Fitting a nanobody to a helical repeat protein

This site mixes oily side chains with charged ones across a surface of helices and short loops. A binder has to cover the nonpolar groups while giving any charge it buries a partner. The target is the pentacotripeptide-repeat region of a PRORP domain-containing protein from Amborella trichopoda, and the binder is a nanobody. All structures and binding outcomes here are computed, not measured.

Target sequence: MTQEAKQVINEMLENELKPDYYIYSSLIDRLVRVEELEEAFSVKDKMVTTSIQPSAITYNMLIHGVCKKGMVKDADKLLDEMVRMGYTPDSMAYTSVIEGHCKNQNLAEAFDLLAKMKQRKVKPYVCGNL

Starting nanobody: QVQLVESGGGVVQPGRSLRLSCAASGSILHISESGWYRQAPGKQRELVASIRSYRGRTNYADSVKGRFTISRDNSKNTMYLQMNSLKPEDTAVYYCYAKIYEVLPDRDIRGEDYWGQGTQVTVSS

Here is the predicted structure of the unmutated complex.
């Protein structure tokens, strides 16, 4: 096998192992499921530094995880980041953060988010009004 | 195929400094927690310092606080231990470790603990 052929084969193998959006998203999902949220944030930051844009799905996974842990400040930042990246947070994302603020007695923040839902024409998710 | 390679060990006089390096190679997706353990003759392996990837939170053994500093260069997948004011009791084999997520050929993800082979640090007058 010539030296040029070995180089081509090595480059093909390295490219096949190169991380992409789906690999990073899979790792983030795993980390959120085991409640390693700080590590999940690190992986999201690495996606961005490697010029791979997190999707709305990635943001929703992170928002859900931080809300379950009561990390409402991080949830607010993620919502704002979603909008800044051009995504529209869905009703589930807003509801999760609003409920997090309510549990923390942050009623002013909850009302601010409800107003943002109306302004952005996101219909409230009403399953919590049983 | 992930490997951790230590360097920077040696023999020094008390009060001097050494810097250990640990370079990770292979199909590395993410390095989670990483750090340094040491094992002196006749003693059990003990944690020296660790660093988490998120916000770089560090943890140090009481015996090295204020003298040792752990850091990471994520662009090089390399971590460092700066050891200042070395004492004879710091004499040991130093091992780096890391929890590393890697991409496998079938594009699955494997997370494993990895250890270096160790580097000798000897502090003697």
């Amino acid at each position: 096998m010539t030296q040029e052929a070995k180089q081509v084969i090595n480059e093909m193998l390295e490219n096949e192992l190169k991380p992409d959006y789906y690999i990073y998203s899979s790792l983030i999902d795993r980390l959120v499921r085991v409640e390693e949220l700080e590590e999940a944030f690190s992986v999201k930051d690495k996606m961005v530094t490697t010029s791979i844009q997190p999707s709305a799905i990635t943001y929703n996974m992170l928002i859900h995880g931080v809300c379950k842990k009561g990390m409402v400040k991080d949830a607010d930042k993620l919502l704002d980041e979603m909008v800044r990246m051009g995504y529209t947070p869905d009703s589930m994302a807003y509801t999760s953060v609003i409920e997090g603020h309510c549990k923390n007695q942050n009623l002013a923040e909850a009302f601010d988010l409800l107003a943002k839902m109306k302004q952005r024409k996101v219909k409230p998710y009403v399953c919590g009004n049983l | 195929q992930v490997q951790l390679v230590e360097s920077g060990g040696g023999v020094v006089q008390p009060g001097r400094s050494l810097r250990l390096s640990c370079a990770a190679s292979g199909s590395i997706l993410h390095i989670s927690e990483s750090g340094w353990y040491r094992q002196a003759p006749g003693k059990q392996r003990e944690l020296v310092a660790s660093i988490r990837s998120y916000r770089g939170r560090t943890n140090y053994a009481d015996s090295v606080k204020g003298r040792f500093t752990i850091s990471r260069d994520n662009s090089k997948n390399t971590m460092y231990l700066q050891m200042n004011s070395l004492k004879p009791e710091d004499t040991a084999v130093y091992y780096c470790y890391a929890k590393i997520y890697e991409v496998l050929p079938d594009r699955d993800i494997r997370g494993e603990d990895y250890w270096g082979q160790g580097t000798q640090v000897t502090v003697s007058s």

Numbering runs sequentially along each chain, not by an antibody scheme. Every edit is in the nanobody and is made on the current lead, the best design so far.

Trial 1. What is the predicted consequence of L29H/R52Q for target engagement?

Result: Probably weaker engagement, and the variant cannot be placed reliably. In the starting design, L29 in CDR1 rests against target P19, I23, Y24 and L27, while R52 in CDR2 forms salt bridges with target E36 and E39. Histidine brings polarity to an oily patch and glutamine removes a complementary charge, so either could be responsible.

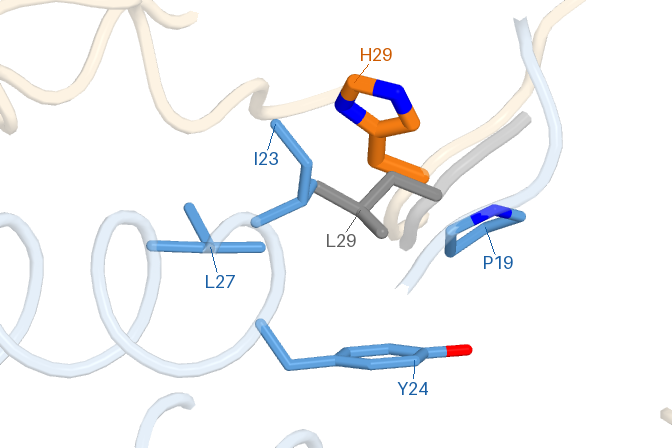
L29H is overlaid on the earlier pose beside target P19, I23, Y24 and L27, with the old side chain gray, the new one orange and target residues blue. The close-ups each come from a single predicted structure, whose polar contacts are dashed; some don't hold up in repeat predictions, and the text doesn't count them.

Trial 2. Does G111L push the predicted affinity up or down?

Result: Up, and this variant becomes the current lead. Neither residue at this CDR3 position holds a steady contact, so the effect seems indirect, perhaps because leucine restricts a loop that glycine left flexible. Elsewhere, binder R55 gains a salt bridge to target D74, binder L29 a backbone hydrogen bond to target Y24, and binder Y101 contact with target E39. Some CDR3 packing on target I23 and S26 is lost.

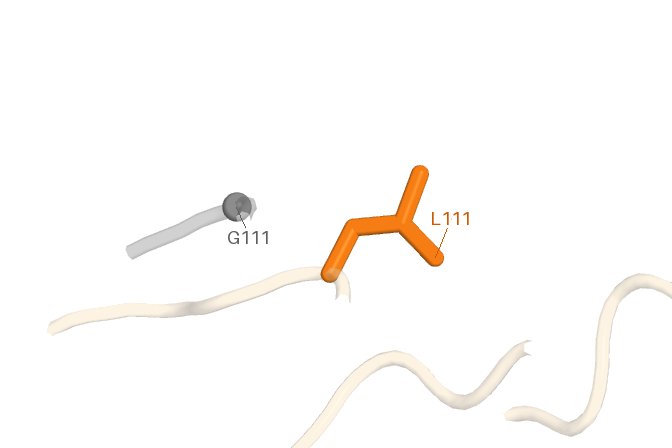
G111L is shown with no target residue near enough to draw.

Trial 3. How would you characterise the impact of S53N/R107M on the bound state?

Result: The modelled bound state is greatly destabilised, with no dependable pose. In the lead, S53 in CDR2 hydrogen-bonds to target S42. R107 in CDR3 forms a salt bridge with target D20 and hydrogen-bonds to the backbone of target E16 and K18. Methionine can replace neither of those roles, a plausible cause, though the longer asparagine may contribute.

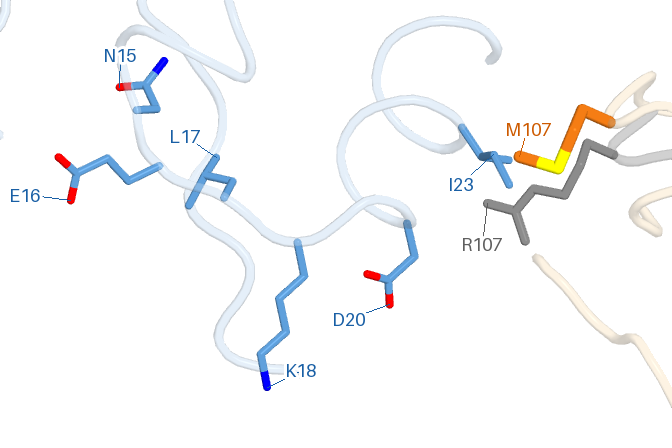
R107M is shown with target N15, E16, L17, K18, D20 and I23.

Trial 4. Would the S53H variant bind less well than the current lead?

Result: Yes, it is predicted to bind less well. Histidine leans on target S42 without making serine's hydrogen bond. Binder Y54 loses its backbone bond to that residue, and binder H30 switches its hydrogen bond from target E39 to S42. The bulky ring seems to disturb this polar network more than a new salt bridge, from binder R57 to target E38, can repay.

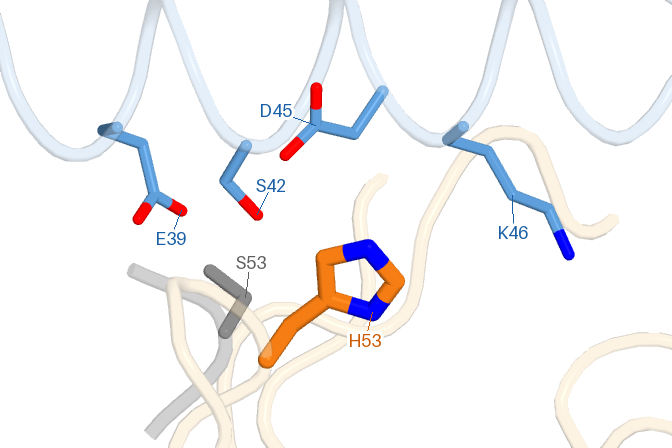
S53H is shown with target E39, S42, D45 and K46.

Trial 5. Does S32I/Y101D damage binding?

Result: It does; predicted binding suffers badly, and no credible pose emerges. In the lead, S32 in CDR1 hydrogen-bonds to target E39, and Y101 in CDR3 lies against target L27 and E39. Isoleucine cannot make that bond, while aspartate trades a broad ring for a negative charge near a glutamate. Both look unfavorable, but this trial cannot separate them.

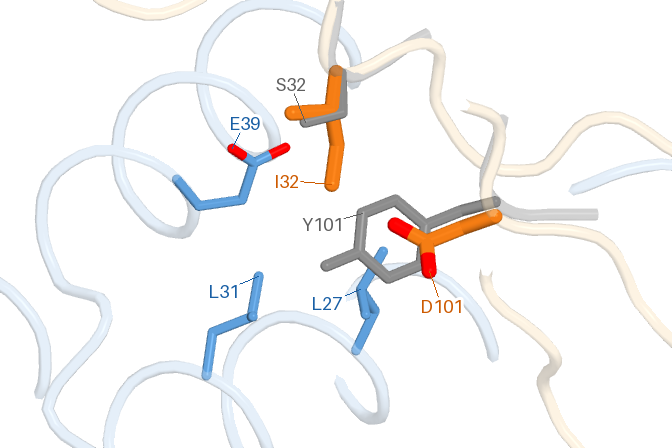
Y101D and S32I are overlaid on the earlier pose near target L27, L31 and E39.

Trial 6. Is the R107Y variant expected to keep, gain or lose binding?

Result: It is likely to lose a great deal, and its placement is uncertain. This single edit shows that the arginine matters in its own right. Tyrosine has size and a hydroxyl, but like methionine it lacks the charge for target D20 and the multiple hydrogen-bond donors that suit the backbone of target E16 and K18.

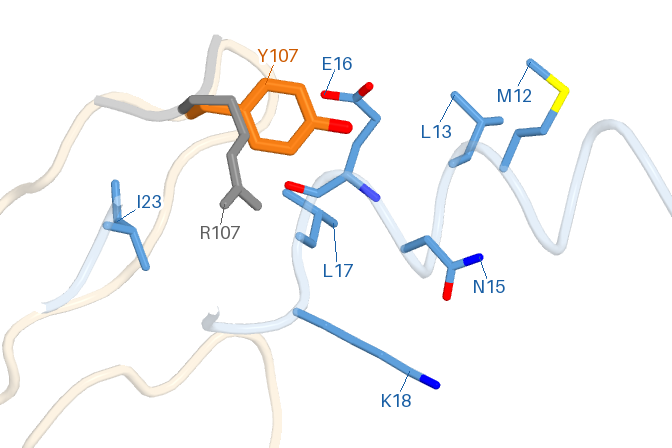
R107Y is overlaid on the earlier pose among target M12, L13, N15, E16, L17, K18 and I23.

Trial 7. Predict the consequence of S32E for target engagement.

Result: Probably much weaker engagement, with no trustworthy pose. The serine hydroxyl bonds to target E39, whereas glutamate would crowd that acid with a like charge. Isoleucine and glutamate are both larger than serine and neither normally donates a side-chain hydrogen bond, which suggests a place for a small donor.

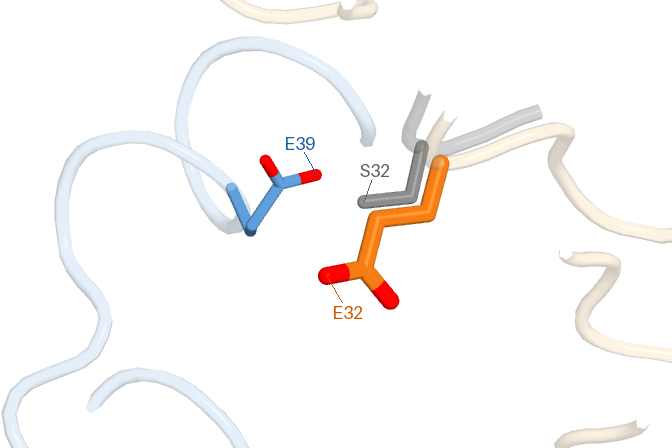
S32E is shown beside target E39.

Trial 8. Does R55K move the predicted affinity up or down?

Result: Neither direction, it seems, and the lead stays. R55 in CDR2 pairs with target D74, while lysine keeps the charge but finds no lasting partner. That salt bridge appears to add little, perhaps because water competes for it.

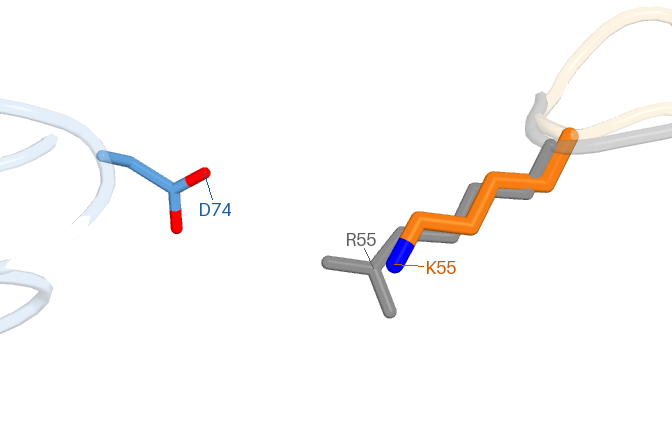
R55K is shown beside target D74.

Trial 9. What impact does I28K/L29I have on the bound state?

Result: The predicted complex is strongly destabilised and has no reliable pose. In CDR1 of the lead, I28 only grazes target P19, while L29 fits against target P19, I23, Y24 and L27. Isoleucine is as oily as leucine but branches nearer the backbone, which may spoil the fit. The added lysine charge could also be at fault.

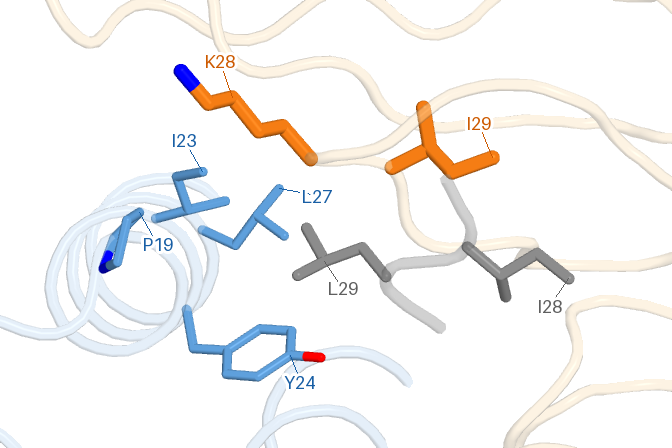
L29I and I28K are shown with target P19, I23, Y24 and L27.

Trial 10. Would the Y101M variant bind less well than the current lead?

Result: Yes, far less well in the prediction, which gives no convincing pose. Methionine could offer a nonpolar surface to target L27, but it lacks the flat ring and hydroxyl that tyrosine presents beside target E39. Hydrophobicity alone appears insufficient here.

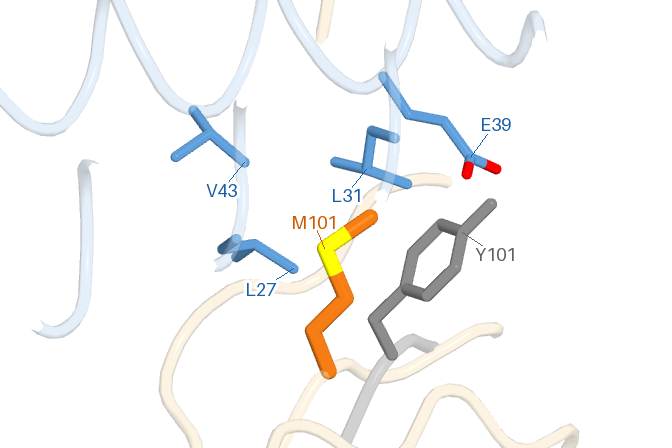
Y101M is shown with target L27, L31, E39 and V43.

Trial 11. Assess whether H30F/R55H damages binding.

Result: It doesn't; predicted binding improves, and both edits join the current lead. In CDR1, phenylalanine gives up histidine's hydrogen bond to target E39 but covers more of the helix, touching E39 and K46 as well as S42 and V43. Binder H55 replaces the salt bridge to target D74 with a hydrogen bond and also meets target F41.

Nearby, binder Y54 gains contact with target M71 and D74, and binder R52 pairs with target E38, although binder S53 loses its bond to target S42. Broader packing plausibly explains the gain, but neither edit can claim it alone.

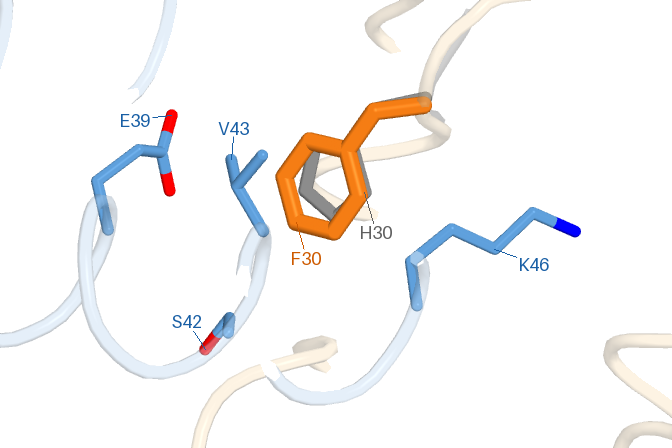
H30F is shown with target E39, S42, V43 and K46.

Trial 12. Should the L29A/F30H variant keep, gain or lose binding?

Result: It is likely to lose much of it. Alanine only brushes the target patch around P19, I23, Y24 and L27 that leucine filled. Histidine recovers its bond to target E39 but no longer covers target K46, and binder Y54 loses contact with target M71. Several restored hydrogen bonds apparently cannot offset the lost packing, though each edit's share is unknown.

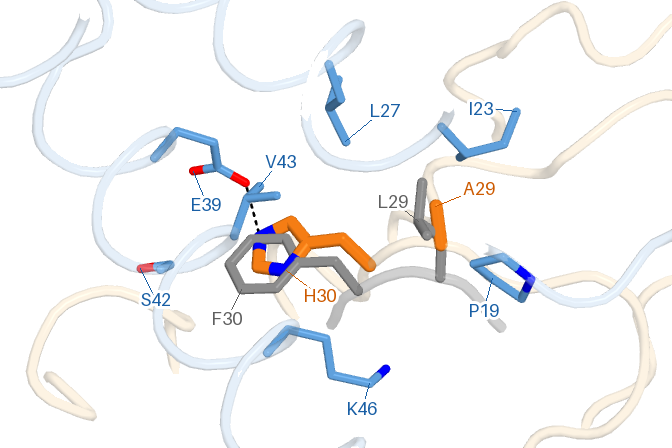
F30H and L29A are shown with target P19, I23, L27, E39, S42, V43 and K46.

Trial 13. What would you predict Y101D/L104V does to target engagement?

Result: Engagement is probably far weaker, and the pose is unresolved. L104 in CDR3 hardly reaches target L17, whereas binder Y101 contacts target L27 and now also hydrogen-bonds to target E39. Given the methionine result, losing the tyrosine is the likelier cause, with repulsion between acids a possible extra cost.

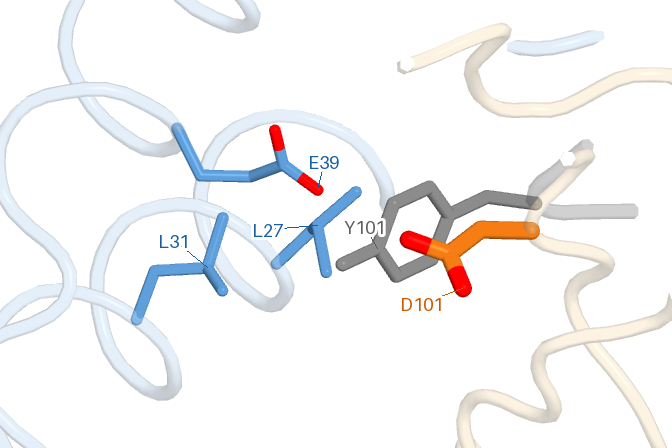
Y101D is overlaid on the earlier pose near target L27, L31 and E39.

Trial 14. Does R57H/I109P push the predicted affinity up or down?

Result: Up, and both edits enter the current lead. In CDR2, histidine gives up arginine's salt bridge to target E38 and makes no steady contact. In CDR3, isoleucine lay against target I23, L27 and R30; proline keeps the I23 contact and makes a backbone hydrogen bond to R30. Binder P105 regains contact with target L17, but binder L29 loses target L27.

These contacts do not clearly explain the gain. Proline may stiffen the loop in a useful shape, but the edits are not tested separately.

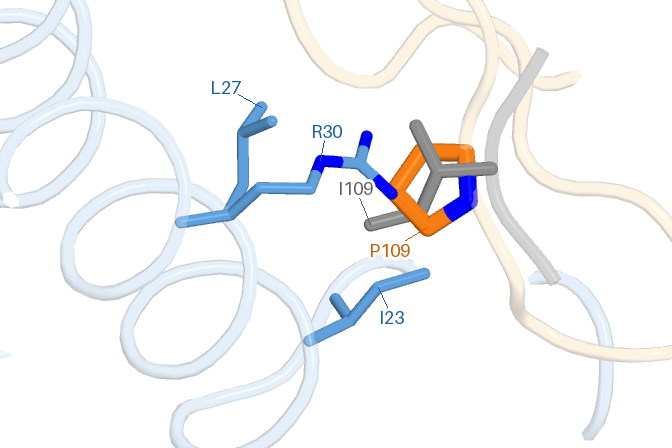
I109P is shown with target I23, L27 and R30.

Trial 15. How would you characterise the impact of L111I on the bound state?

Result: The modelled bound state is greatly destabilised. Both side chains merely graze target E39, so direct contact does not explain it. Elsewhere, binder L29, F30 and V103 lose packing on target P19, E39 and L17, respectively. Since leucine outperforms both glycine and isoleucine, its particular shape may help position the binding loops.

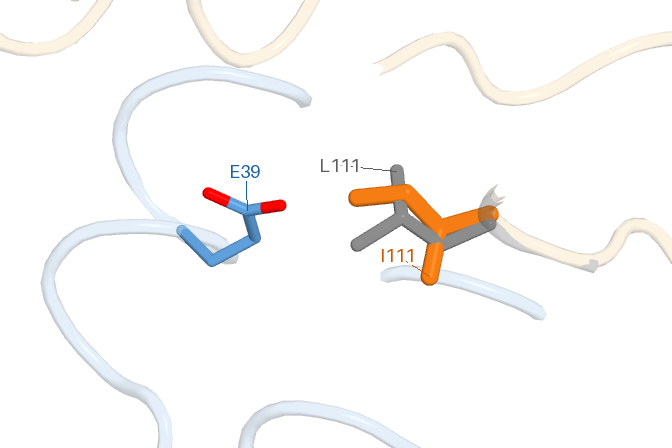
L111I is shown beside target E39.

The best design overall comes from trial 14 and carries H30F/R55H/R57H/I109P/G111L. It is predicted to bind far better than the start, with moderate confidence in the modelled interface.

Final nanobody: QVQLVESGGGVVQPGRSLRLSCAASGSILFISESGWYRQAPGKQRELVASIRSYHGHTNYADSVKGRFTISRDNSKNTMYLQMNSLKPEDTAVYYCYAKIYEVLPDRDPRLEDYWGQGTQVTVSS

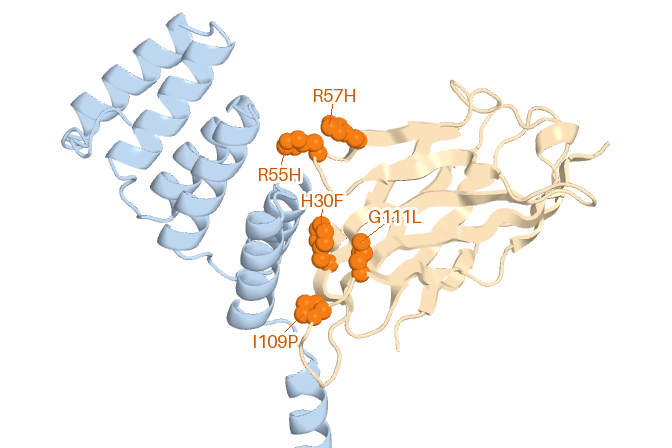
The final complex shows the target in pale blue and the binder in pale orange, with side chains that differ from the start as orange spheres.

The predictions favor a binder that combines close packing with a few specific polar anchors. Single edits give the firmest support to R107 for target D20 and the neighboring backbone, Y101 for target L27 and E39, and a small donor at binder position 32 for that same E39. They also favor serine over histidine at binder position 53, and leucine at 111 despite its minimal contact.

Paired edits suggest leucine at binder position 29 for target P19, I23 and Y24, and phenylalanine at 30 along the target helix from E39 to K46. Binder Y54 and H55 cover target F41 and D74, while P109 sits by target I23 and R30. The salt bridges from binder positions 55 and 57 appear dispensable.

The predictions argue against placing acids near target E39, removing the arginine at binder position 107 or the tyrosine at 101, and treating leucine and isoleucine as interchangeable.